The target was a Tol-pal system-associated acyl-CoA thioesterase from Rhodospirillales.

Target sequence: MNELRNGIHRLGLRIYFEDTDAGGIVYHANYLRYAERARSEALRTLGAPHAEMIATHHRMFVVRRANIDYERPARLDDWLVVTTRVLAIGAAQVTLDQTIWRDDVALVRIDLGLACIDAVSQRAARLPVPMRAALERMRVGGIADGPRAVEGT

Starting minibinder sequence: GPDYTITVKVKAPPAGEPDSDWRLTVEIDLDNPSPTGEALVIIEPDNDNPRAERVARAHVRELLGVDA

All structures and outcomes were computed rather than measured, with each effect judged by comparing how the predicted interfaces scored.

The first variant put R23L and D67S into the starting binder, our initial template, and was predicted to bind more weakly. R23, on the binder's second strand, had formed a salt bridge with target D69, and D67, in its tail, another with target R39. The variant could not be placed reliably, so the loss of those charge pairs was only a likely cause.

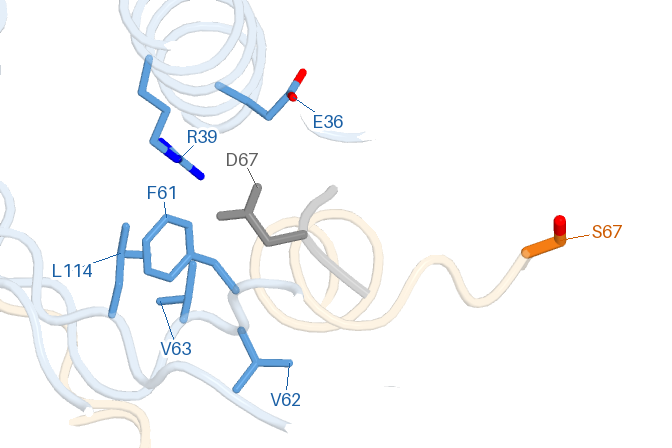
D67S is overlaid on the template's pose near target E36, R39 and V62, with the old side chain gray, the new one orange and target residues blue. Only one of the repeated predictions is pictured each time, with dashes for its possible hydrogen bonds; a bond that most other predictions lack is treated as absent in the text.

A58M and L63S, both in the binder's helix, gave a poorer predicted binder. A58 had only grazed target A29, but L63 had rested on target L32 and V63. No dependable complex emerged, though a small polar serine seemed ill suited to that hydrophobic patch.

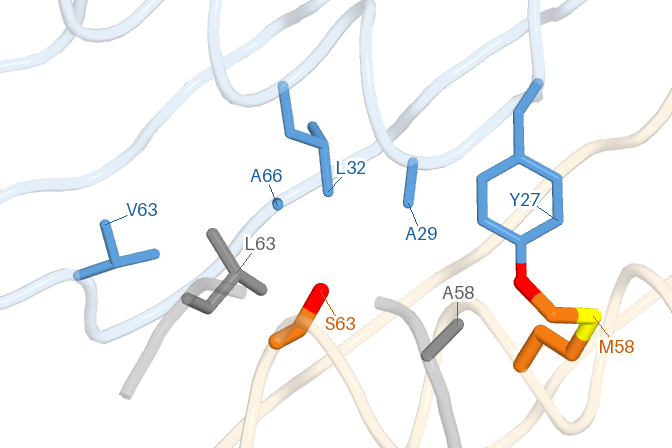
L63S and A58M appear with target Y27, A29, L32 and V63.

Next came V26I in the strand and P33A in the following loop, a pair that was superior by the score and became the template. V26 had made a backbone hydrogen bond with target A66, whereas isoleucine merely brushed A66 and I68. Alanine gave up a faint contact with target Q122, and other contacts vanished elsewhere, leaving the gain unexplained.

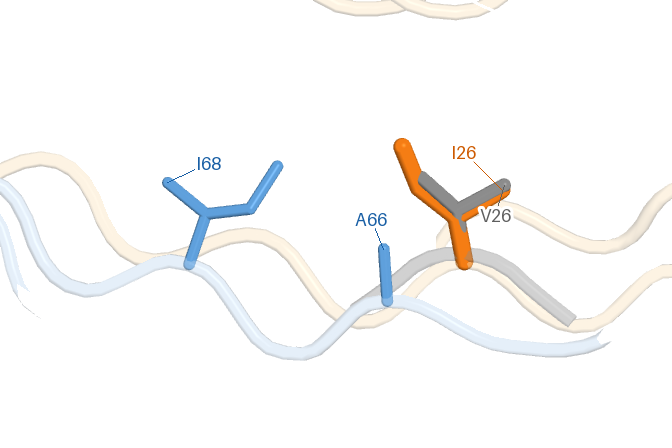
V26I is shown beside target A66 and I68.

Combining A33Y with L63W was predicted to be severely damaging. The tyrosine hardly reached target Q122. The tryptophan kept leucine's partners and added target A66, I68 and L112, but binder E62 came away from target L32. Perhaps the bulky ring disturbed the seating of the helix, despite touching more of the target.

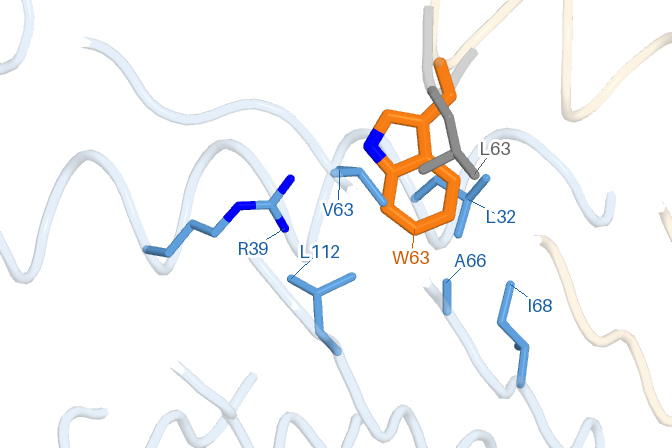
L63W is shown among target L32, V63, A66, I68 and L112.

With I26D and P35L, predicted binding was far weaker. Binder I26 had lain near target A66 and I68, and the loop residue P35 against target V62. The new pose was uncertain, but a charge in those nonpolar surroundings could have been costly, as could losing proline's rigidity.

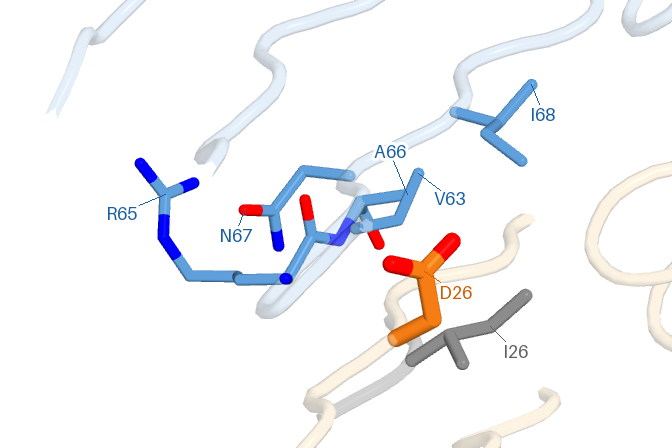
I26D is overlaid on the template's pose near target A66, N67 and I68.

P35V with R51K was also far inferior by the score, and yielded no trustworthy pose. Since R51, in the helix, had held no lasting target contact and lysine preserved its charge, suspicion fell on removing the proline from beside target V62. Neither substitution was tested alone, however.

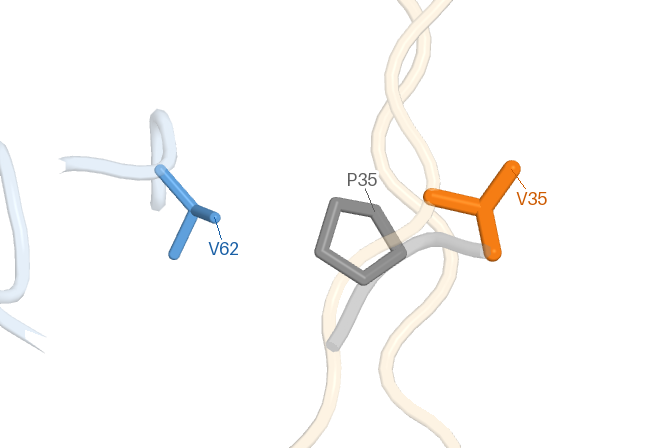
P35V is overlaid on the template's pose beside target V62.

L24M and A58T were predicted to be tolerated, with no real gain, so the template stayed. In the strand, methionine traded leucine's contact with target Y70 for packing and a backbone hydrogen bond with I68. In the helix, threonine hydrogen-bonded to target Y27. Gains and losses may simply have balanced.

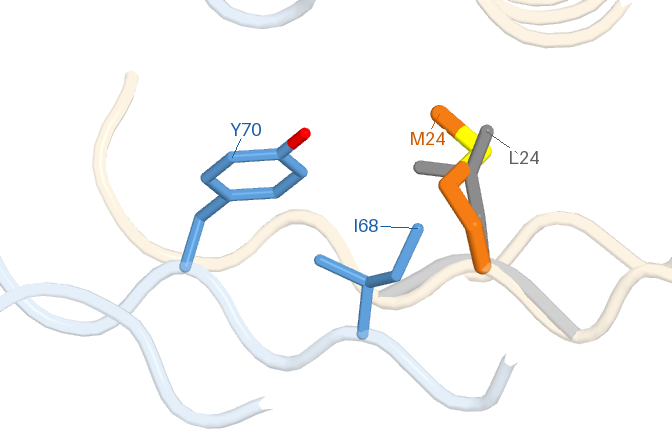
L24M is shown with target I68 and Y70.

The variant carrying D19Q, L30F and R54Q scored about level with the template and was not kept. In a binder loop, Q19 reached target I25, H28 and P73 and bonded to the backbone of target V26, where aspartate had lacked a stable partner. Binder F30 lay against target R64 as leucine had, and Q54 skimmed target Y27. The added contacts brought no evident net benefit.

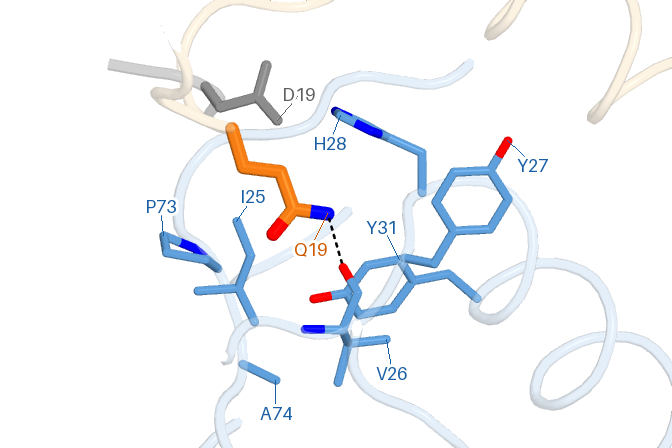
D19Q is shown with target I25, V26, H28 and P73.

E27I and E62R made a much poorer predicted binder. The strand's E27 had no regular partner, but the helix's E62 had packed against target A29, L32 and R33, forming a salt bridge with the last. Arginine there would have faced a like charge, a plausible explanation that the unreliable pose could not confirm.

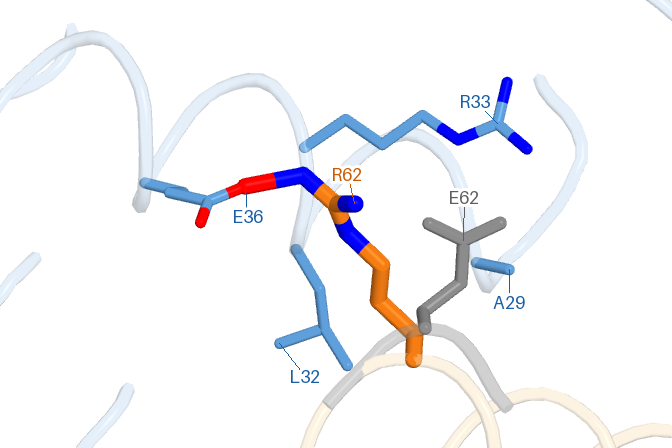
E62R is shown with target A29, L32, R33 and E36.

A variant with I28Q, R51M and V55F was predicted to bind more tightly, and took over as the template. Where I28 had only grazed target R64, glutamine hydrogen-bonded to the target backbone at V63 and paired main chains with R64. On the helix, phenylalanine reached target H28 and Y70, where valine had made no steady contact, suggesting that a ring suited these aromatic neighbours. Binder position 51 stayed out of contact, and the credit could not be divided.

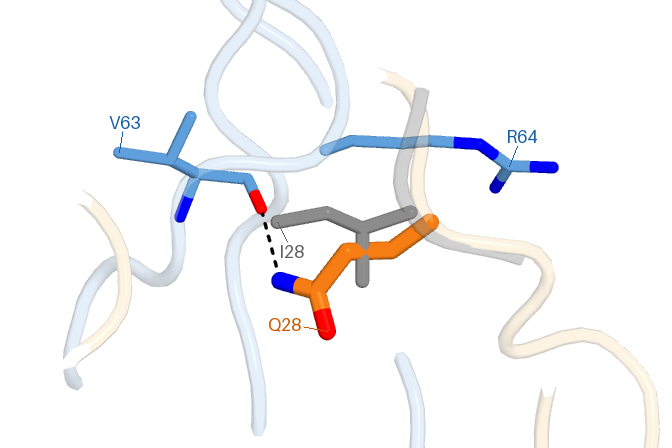
I28Q is shown beside target V63 and R64.

Restoring arginine through M51R while adding H59V was predicted to be advantageous, and both were carried forward. The helix's H59 had touched target H28, A29, L32 and Y70 and hydrogen-bonded to Y70, whereas valine touched only L32. Position 51 again had no target partner. One reading was that the smaller residue made room for binder F55, whose backbone now bonded to target H28.

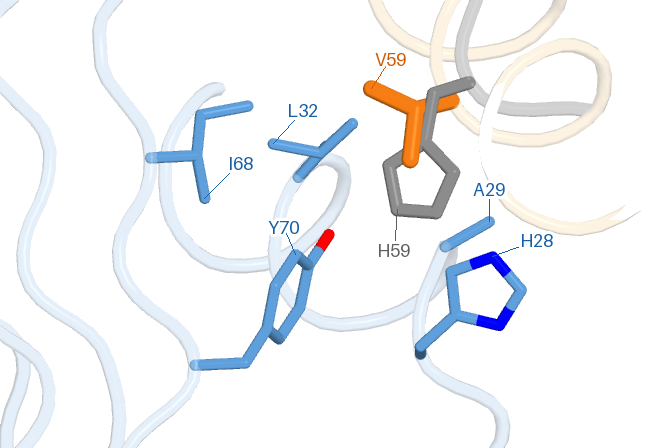
H59V is shown among target H28, A29, L32 and Y70.

Against this template, F55S with E62Y was inferior by the score. Serine still met target H28 but lost Y70, while tyrosine exchanged the salt bridge to target R33 for a hydrogen bond to E36. Either the missing ring at 55 or the missing charge at 62 could have been responsible.

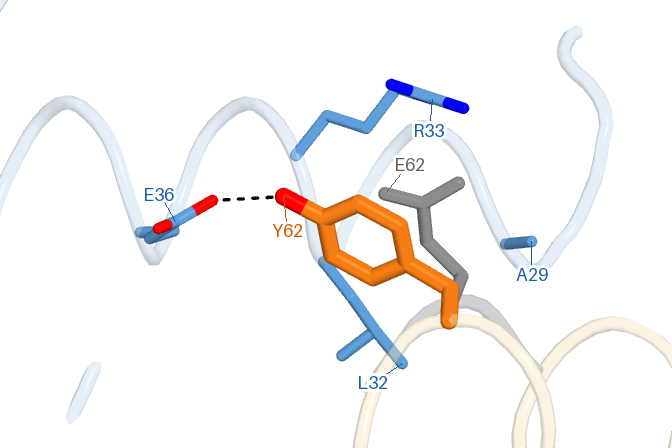
E62Y is shown with target L32, R33 and E36.

Q28V, F55W and E62L together weakened predicted binding. Tryptophan preserved phenylalanine's contacts, and valine kept the backbone pairing with target R64 while losing the bond to V63. Leucine still lay against target R33 but could not pair with its charge. Every variant lacking binder E62 had now fared worse, which pointed to the salt bridge without isolating it.

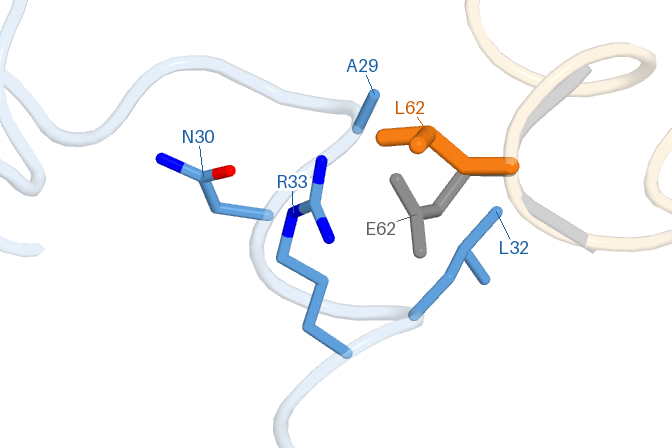
E62L is shown with target A29, L32 and R33.

The pair P35L and A58M was predicted to be damaging. Leucine gained contact with target V62, and methionine settled on target H28 and A29, which alanine had only skimmed. Yet binder S34 left target Q122, binder F55 lost its bond to target H28, and binder L63 left target L32. The larger side chains may have displaced their neighbours.

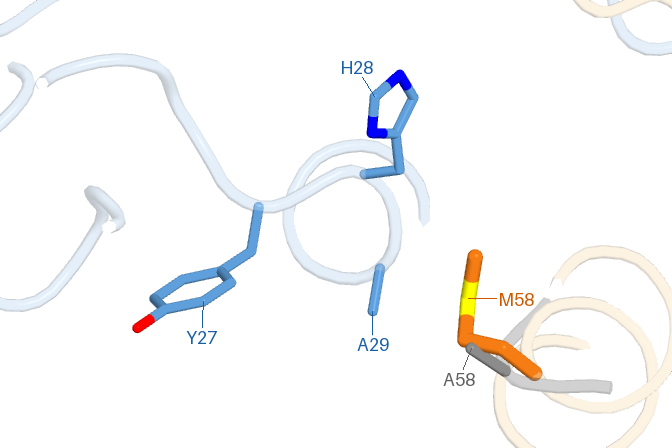
A58M is shown beside target Y27, H28 and A29.

Two loop substitutions, S20M and S34Y, left predicted binding essentially unchanged and were not retained. Methionine, like serine, only brushed the target from Y70 to P73. Tyrosine extended serine's contact with target Q122 to V62 and I117 and added a backbone hydrogen bond. The contacts did not explain why this brought no gain.

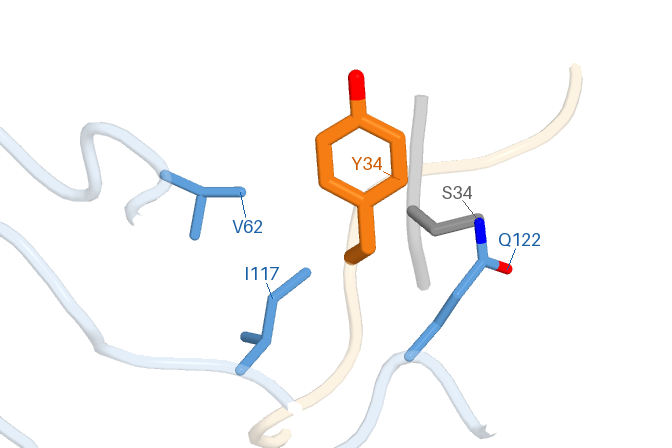
S34Y is shown with target V62, I117 and Q122.

L24M, L30V and T36S produced a poorer predicted binder. Methionine kept the strand's backbone bond with target I68. In the loop, valine replaced leucine's packing against target R64 with a backbone hydrogen bond, and serine lost a faint touch on target Q122. L24M had been tolerated in another combination, which tentatively implicated the loop.

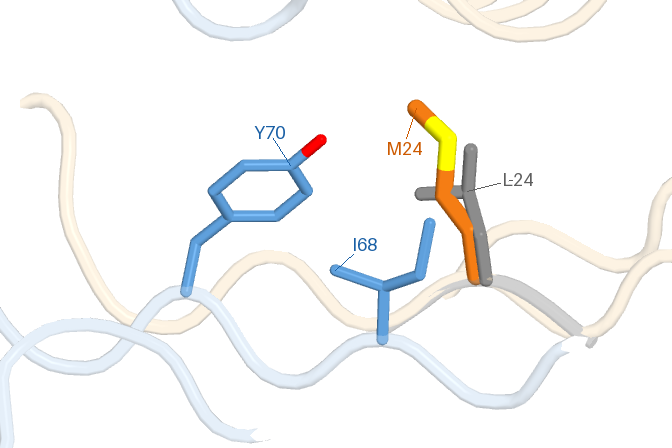
L24M appears alongside target I68 and Y70.

With Q28I and L30S, the binder was predicted to bind more tightly, and both substitutions were kept. The restored isoleucine gave up the bond to target V63 but retained pairing and packing with R64. Serine hydrogen-bonded to that arginine, where leucine had leaned on it, and the backbone of binder A33 bonded to it too. A small polar residue may have let the loop close around the charged side chain.

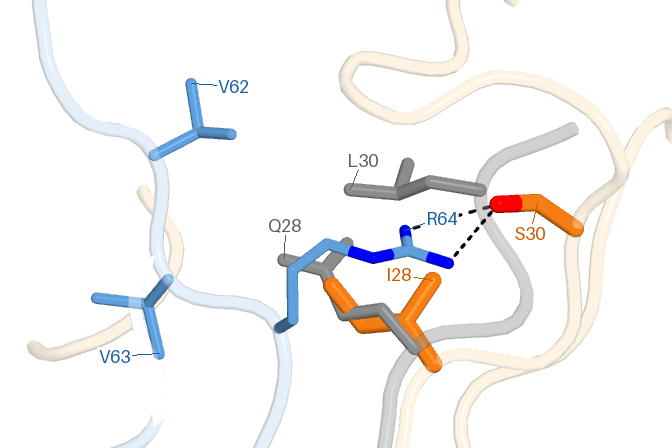
Q28I and L30S are shown with target V62, V63 and R64.

That variant was the best overall and a far better predicted binder than the start, with a confidently modelled interface. Its net substitutions were V26I, L30S, P33A, V55F and H59V.

Final sequence: GPDYTITVKVKAPPAGEPDSDWRLTIEIDSDNASPTGEALVIIEPDNDNPRAERFARAVVRELLGVDA

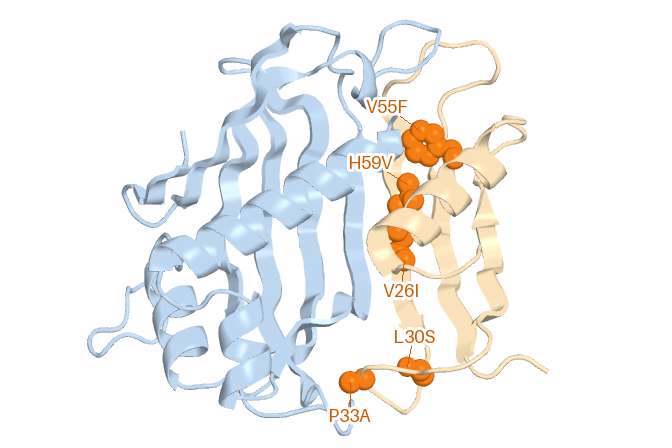
The final complex shows the target in pale blue and the binder in pale orange, with side chains that differ from the start as orange spheres.

So what did this target want? The predictions favored a binder strand, from D21 to I28, pairing its backbone with the target from Y70 to R64, supported by R23 opposite target D69 and T25 bonded to target N67. They favored a nonpolar residue at binder position 26, followed by a loop with a small polar residue at 30, hydrogen bonds to target R64, and proline retained at 35.

On the binder's helix, they favored an aromatic ring at 55 against target H28 and Y70, a compact hydrophobic residue at 59 against target L32, glutamate at 62 facing target R33, and leucine at 63 on target L32 and V63. Although substitutions always came in groups, the predictions argued against removing salt bridges, placing a charge at 26, putting a long side chain at 58, or making 63 either small and polar or very bulky. Extra contacts alone did not guarantee tighter predicted binding.